Engineer: The binder covers a mostly helical surface of a BON domain-containing protein from Chloroflexota, where nonpolar side chains lie among a few charged ones.

The target sequence is MAGHKNPDSIRNQVEDLLFSYPPLRESHCPVSVSVRDGLVELNGIVRTSIMRDMAEVLAWSVPGVKEVVNNLLVDVEIEKAVAQRLAADERTRPWCTSLRVRVIRGKALLFGDVPEEAREAVLQVVKEIPGVLGVEFATQPMPL

The starting binder, a 70-residue minibinder, is SEADRRRLTEIARRHGIPAGDFIARHMLALANARPGMEGRIIKVAEKHFPKFPEFLSETIRVIEKHFANN

Co-folded model of the target and the binder:
Amino acid sequence: MAGHKNPDSIRNQVEDLLFSYPPLRESHCPVSVSVRDGLVELNGIVRTSIMRDMAEVLAWSVPGVKEVVNNLLVDVEIEKAVAQRLAADERTRPWCTSLRVRVIRGKALLFGDVPEEAREAVLQVVKEIPGVLGVEFATQPMPL
Amino acid sequence: SEADRRRLTEIARRHGIPAGDFIARHMLALANARPGMEGRIIKVAEKHFPKFPEFLSETIRVIEKHFANN
């Protein structure tokens, strides 16, 4: 069976490998693949840095791939960036130690209380962080 | 191989490596990748498990073995 030598064939093969890769498939992470002249771009958000690195390896394994640009963001890295920014920004620093953050597929959920007048500032600061697709305060307390 | 997967899983459990079996789990999925990809996989393992030399050594050995058999 002759191979297909066009960008859609390469894109389909990369997609097939990525979306059959159990950590990525099971996490439902939003990942997109684009291909132009053998250049593969990976965009989206994954859960761990290992997933990001393995996605790149899988892309390289497809015949015809000449270069891979890995733009994948990582949830746990976004979590660290949120915590660091909340601790650094003057608008949010007074409450950063009482806040905990979870980021899942780019959606940030904040646990903890801040004064009503500070809530919008916290939301704005978190929204500015690359990879944050949404942010809200949790309606339930974190489990003990 | 299955024996190699089990051995890596056991080493990871012994050392408390929560993601340590991901390379072993997907080694067969990557076995049909182009020859020469083992270096890229090894670099990922080296990047993420630098403090676990027994696990890393066995992972590299298993990766190299699988790609040598292709």
């Amino acid at each position: 069976m002759a191979g297909h030598k066009n960008p859609d064939s390469i894109r389909n093969q990369v997609e097939d490998l990525l979306f059959s890769y159990p950590p990525l498939r099971e996490s439902h992470c939003p990942v997109s693949v684009s291909v132009r002249d053998g250049l593969v771009e990976l965009n989206g958000i994954v859960r761990t840095s290992i997933m990001r690195d393995m996605a790149e390896v899988l892309a390289w394994s497809v015949p015809g791939v000449k270069e891979v640009v890995n733009n994948l963001l990582v949830d746990v890295e976004i979590e660290k960036a949120v915590a660091q920014r909340l601790a650094a920004d003057e608008r949010t620093r007074p409450w950063c130690t009482s806040l905990r953050v979870r980021v899942i597929r780019g959606k940030a959920l904040l646990f903890g209380d801040v004064p009503e007048e500070a809530r919008e500032a916290v939301l704005q600061v978190v929204k500015e962080i690359p990879g944050v697709l949404g942010v809200e305060f949790a309606t339930q307390p974190m489990p003990l | 191989s299955e024996a190699d997967r089990r051995r890596l899983t056991e080493i990871a459990r012994r050392h408390g490596i929560p993601a340590g079996d991901f390379i072993a789990r997907h080694m067969l999925a990557l076995a049909n990748a182009r020859p020469g990809m083992e270096g890229r996989i090894i670099k990922v393992a080296e990047k993420h498990f630098p403090k676990f030399p027994e696990f890393l050594s066995e992972t590299i050995r298993v990766i190299e073995k699988h790609f040598a058999n292709n």

Analyst: Every structure and outcome here is a computed prediction, with no assay behind it. Mutations are always in the binder, and each variant is built on and compared with the incumbent, the best design so far.

Engineer: What happens with H26M plus I41H? H26 rests against target Y21 and P23, and I41 against target V57.

Analyst: The variant ranks far lower, with no reliable binding mode. Losing the ring at 26 or putting a polar group beside a valine could each be responsible.

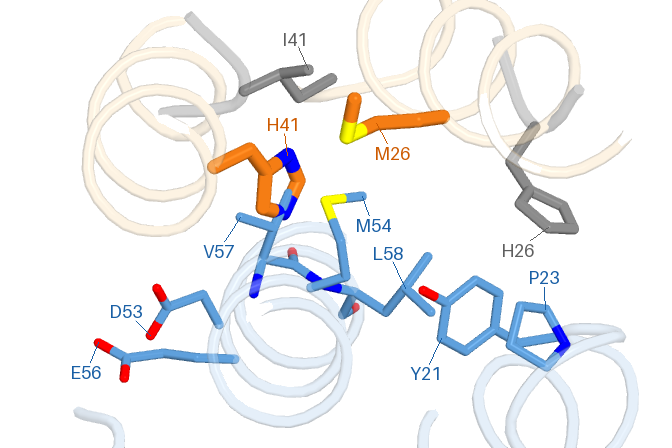
H26M and I41H near target Y21, P23 and V57, with old side chains gray, new ones orange and target residues blue. These views use one predicted model apiece and draw its polar contacts as dashes; only those that persist from model to model count as bonds in the text.

Engineer: And A19V, in helix 2, where the alanine has no lasting target contact?

Analyst: It is predicted to be neutral, so the incumbent stays. Valine makes no steady contact either.

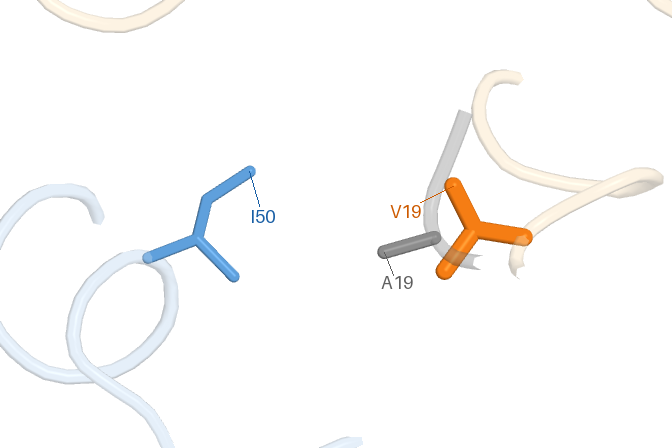
A19V near target I50.

Engineer: R40 in helix 3 lies against target W60. How does R40K fare?

Analyst: It ranks about the same and is not kept. Lysine still meets target W60, while binder V44 picks up target I50. Either long, positive side chain seems able to cover the indole ring.

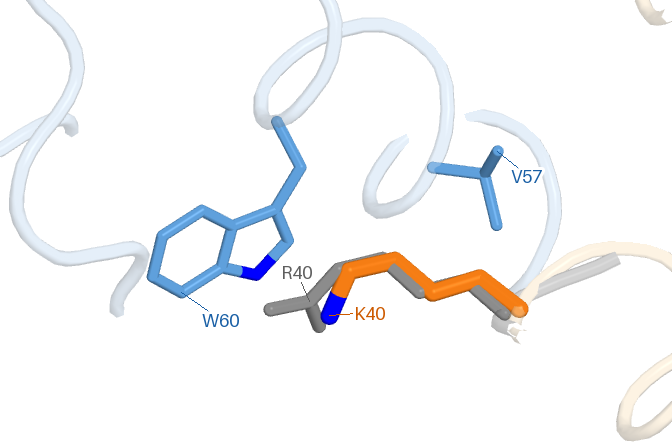
R40K beside target V57 and W60.

Engineer: What about H26W, at the histidine touching target Y21 and P23?

Analyst: That is predicted to destabilize the complex severely, leaving its placement uncertain. Aromatic character alone is evidently insufficient; histidine's size or polar nitrogens may matter.

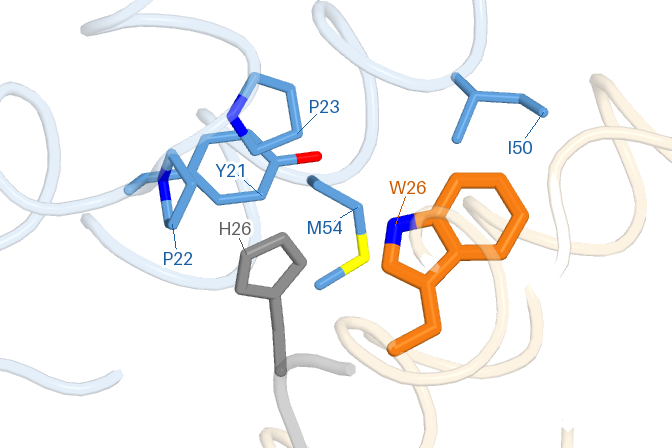
H26W near target Y21, P22 and P23.

Engineer: Take R34A with K47F. Loop residue R34 touches target S61 and hydrogen-bonds to the backbone of target W60. K47 forms a salt bridge with target D53, close to the like-charged target R52.

Analyst: The pair is predicted to be strongly deleterious, and no dependable pose emerges. Neither replacement can keep those polar interactions, though their separate costs are unknown.

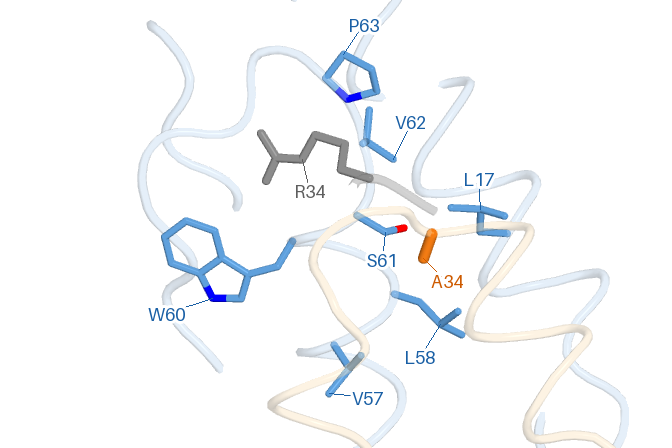
R34A near target W60, S61 and P63.

Engineer: In helix 2, F22 leans on target I50. What does F22L do?

Analyst: The ranking hardly moves, and the incumbent stands. The binder shifts and leucine meets target P22 instead, perhaps trading one nonpolar contact for a comparable one.

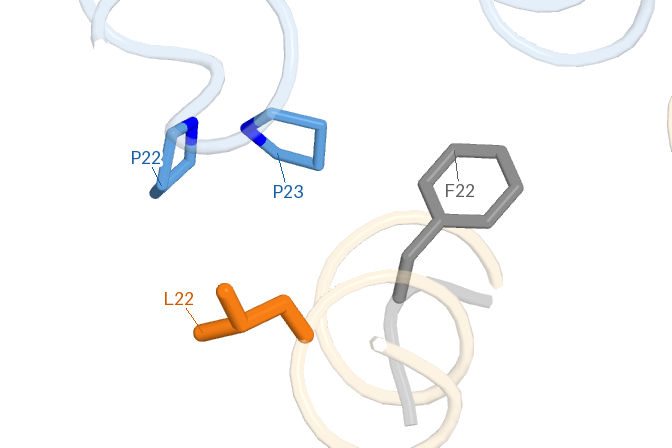
F22L beside target P22 and P23.

Engineer: How about A29P with P50G? Both are loop positions with no steady hold on the target.

Analyst: Together they are predicted to stabilize the complex, and this becomes the incumbent. Neither gains a steady contact. Proline restricts a backbone and glycine frees it, so loop shape may be involved, but neither can be credited alone.

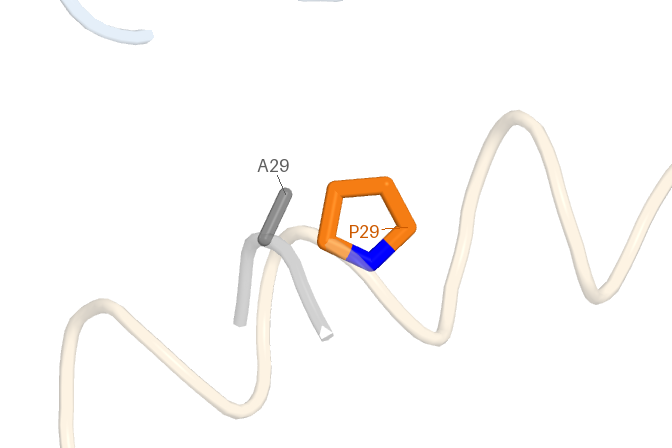
A29P, with no target residue close enough to show.

Engineer: Consider L30F and K47I. In this incumbent, loop residue L30 touches target M54 and L58, and K47 still pairs with target D53.

Analyst: This variant ranks much lower and has no trustworthy pose. Phenylalanine might crowd the site, but losing the salt bridge is also a suspect, as it is with K47F.

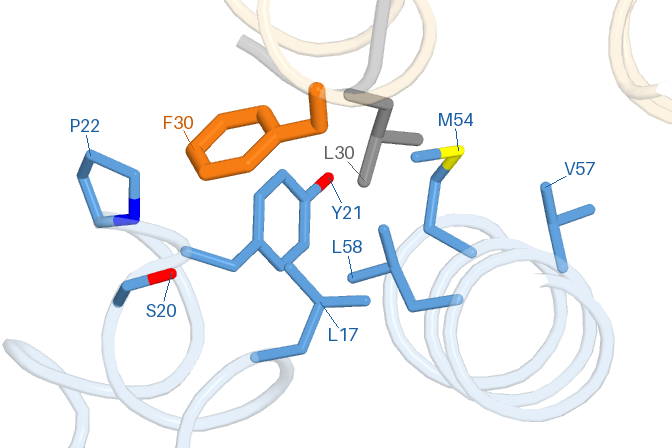
L30F near target M54 and L58.

Engineer: And S57A, in helix 4, where the serine makes no stable target contact?

Analyst: It is predicted to be beneficial and joins the incumbent. Alanine stays off the target too, while binder I41 regains target V57 and binder L30 loses target L58. Alanine favors helices more than serine does, so it may steady the fold.

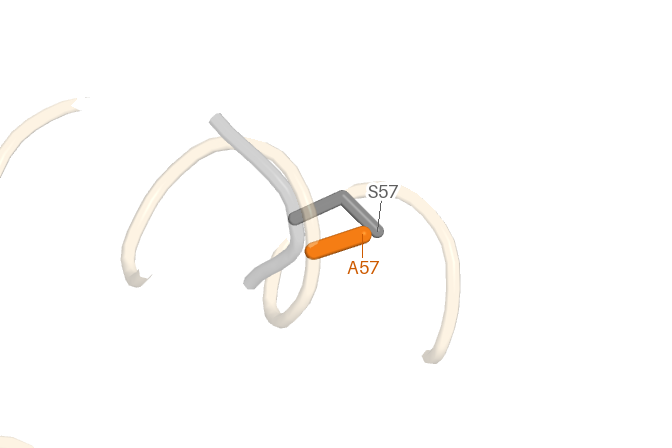
S57A, with no target residue close enough to show.

Engineer: R25 in helix 2 forms a salt bridge with target E26, and loop residue M27 touches target M54. What comes of R25M with M27F?

Analyst: The pair ranks lower. M25 meets target P22 and binder H26 gains target I50, but F27 only grazes target M54. The new packing may not repay the lost bridge and weakened methionine contact.

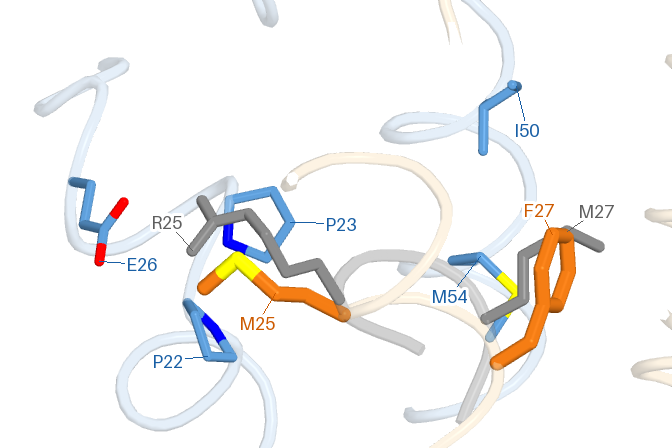
R25M and M27F near target P22, E26 and M54.

Engineer: What of R25S alone, replacing that same partner of target E26?

Analyst: It is predicted to be deleterious. The binder shifts, bringing S25 to target P23 and P29 to target Y21, while H26 leaves target P23 and M27 leaves target M54. Serine probably offers too little in exchange for the bridge.

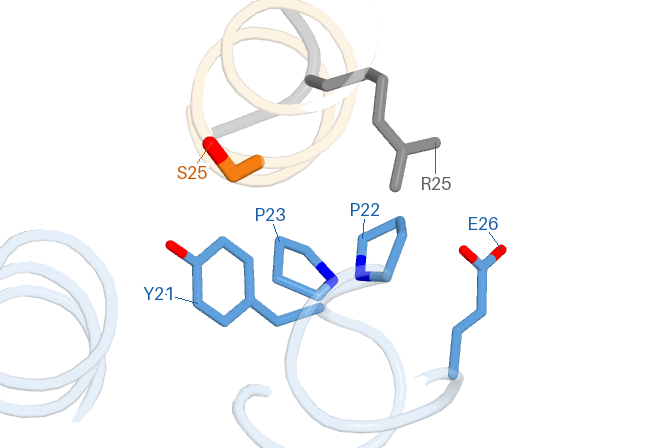
R25S near target P23 and E26.

Engineer: Suppose R25E comes with V44E. R25 pairs with target E26, and V44 in helix 3 sits against target D53.

Analyst: The predicted complex is greatly destabilized, with no convincing arrangement. Each glutamate would face an acidic target residue, so repulsion is plausible at either site.

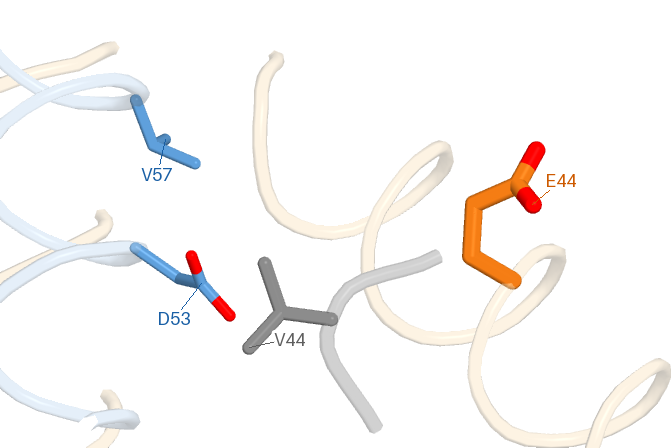
V44E near target D53 and V57.

Engineer: Where does R34Q plus R40A land? R34 now touches target S61, and R40 spans target V57 and W60.

Analyst: It ranks lower. In a shifted pose, Q34 keeps target S61, but A40 reaches only target V57, and binder I41 loses that valine. Uncovering target W60 may hurt, though the glutamine could contribute.

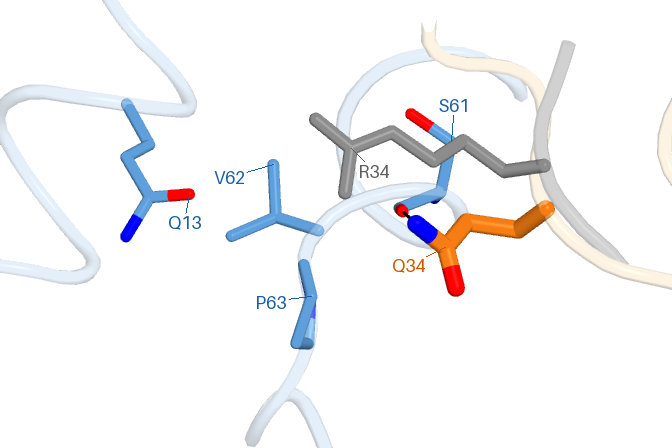
R34Q near target S61 and P63.

Engineer: H26 currently makes a backbone hydrogen bond with target Y21 and touches target P23. What does H26I give?

Analyst: A large drop in rank. The binder moves, with I26 and P29 meeting target M54 and M27 losing it. As with methionine and tryptophan, the replacement may fail to support the local geometry that histidine allows.

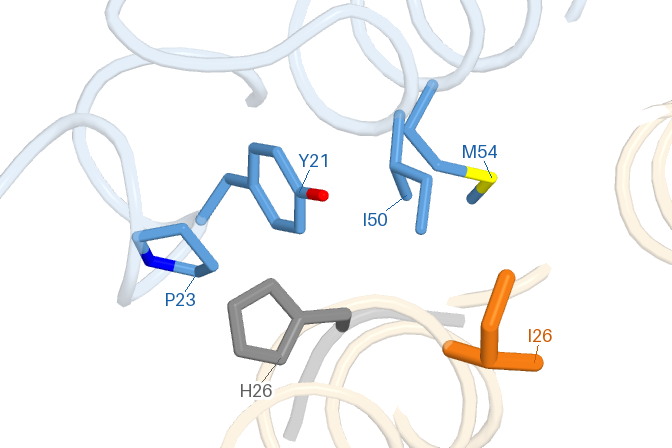
H26I near target Y21, P23 and M54.

Engineer: And R34W with R40E, changing the arginines on target S61 and on target V57 and W60?

Analyst: They are predicted to be highly deleterious, and the binder's position becomes unclear. Tryptophan may fit poorly at 34, or glutamate may suit the target's indole less than a long cation does.

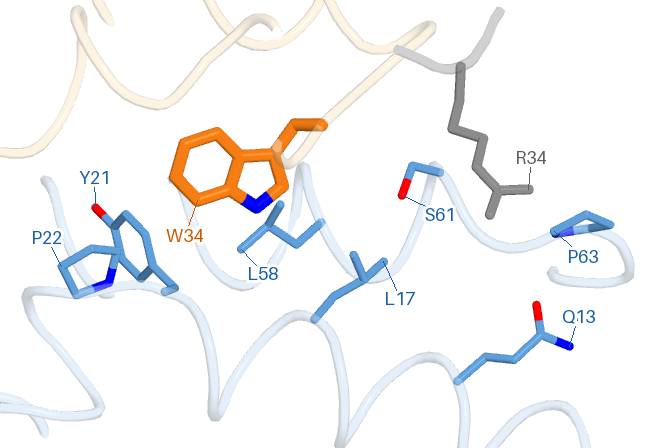
R34W near target S61 and P63.

Engineer: Loop residue F52 has no consistent target contact. How does F52E compare?

Analyst: It ranks far lower. Glutamate also stays clear of the target, and binder L30 regains target L58, so the contacts don't explain the drop. Phenylalanine may support the binder's own core.

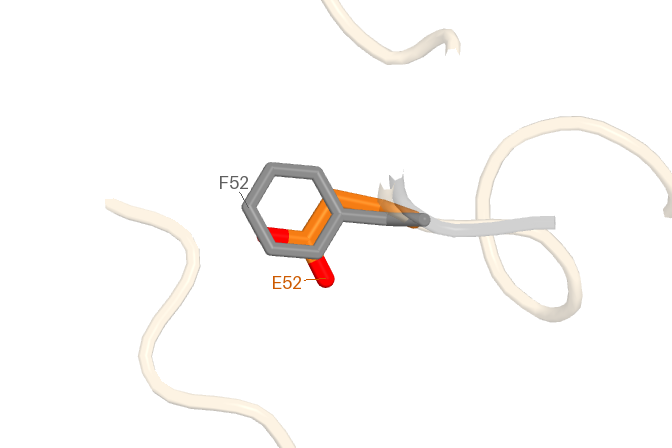
F52E, with no target residue close enough to show.

Engineer: H48 in helix 3 touches target S49 and I50 and hydrogen-bonds to target D53. What about H48E?

Analyst: That is predicted to destabilize the complex sharply. E48 hydrogen-bonds to target S49 and keeps target I50, but the bond to target D53 disappears, and binder M27 loses target M54. An acid beside that aspartate is probably unfavorable.

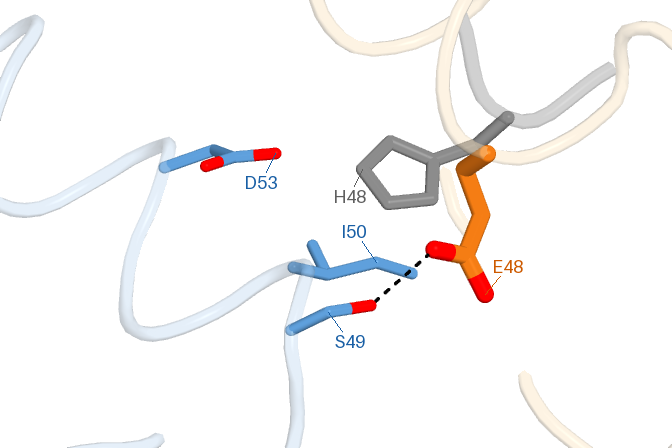
H48E beside target S49, I50 and D53.

Engineer: How does R25M do with L28V? R25 bridges to target E26, while loop residue L28 has no steady target contact.

Analyst: This variant ranks higher and becomes the incumbent. The pose shifts so that M25 and V28 both meet target M54. Binder A24 gains target I50 and a backbone hydrogen bond with target Y21, and M27 moves from target M54 to P22. Binder H26 loses target P23, and I41 loses target V57. Since R25M ranks lower alongside M27F, the bridge seems dispensable only when the surrounding packing compensates.

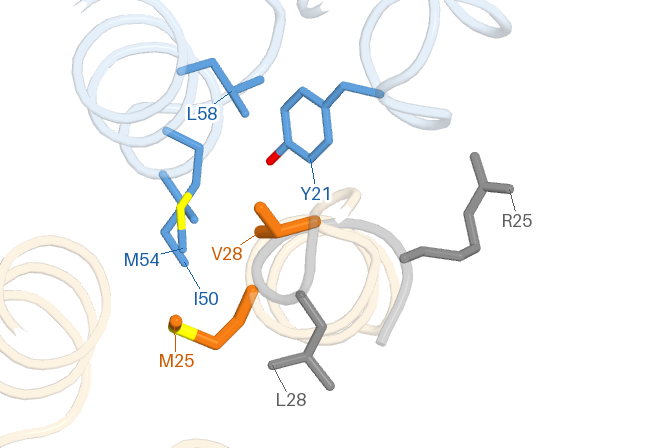
R25M and L28V near target Y21, I50 and M54.

Engineer: Which design comes out best overall?

Analyst: That one, carrying R25M, L28V, A29P, P50G and S57A. It ranks far higher than the start, and its interface is predicted with confidence.

Its sequence is SEADRRRLTEIARRHGIPAGDFIAMHMVPLANARPGMEGRIIKVAEKHFGKFPEFLAETIRVIEKHFANN

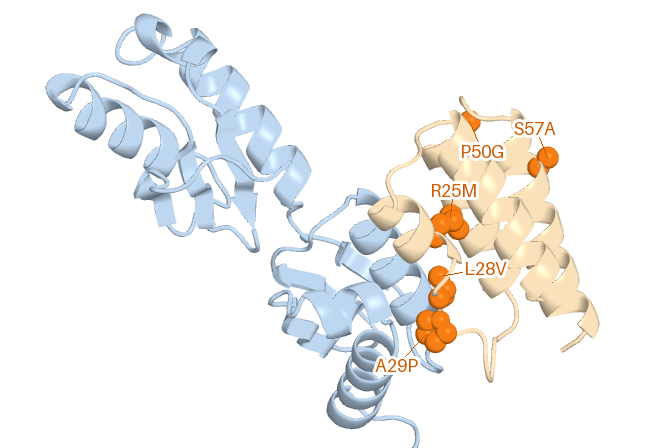
The final complex, with the target pale blue, the binder pale orange and side chains that differ from the start as orange spheres.

Engineer: So what does this target want from a binder?

Analyst: The predictions favor nonpolar cover over its exposed hydrophobic residues. Binder M25, V28 and V44 surround target M54, A24 and F49 meet target I50, M27 meets target P22, P29 lies on target Y21 and L58, and M37 covers target V57. Position 40 suits a long cation, arginine or lysine, against target W60.

They also favor polar partners at the edges: binder H48 and K47 for target D53, and R34 for the backbone at target S61. The evidence for H48 is direct, while K47 and R34 change only in pairs.

Avoid acids facing target D53, and a small polar residue at binder position 25. Keep binder H26 and F52 although neither makes a steady contact in the final model, because shaping the binder appears to matter alongside touching the target.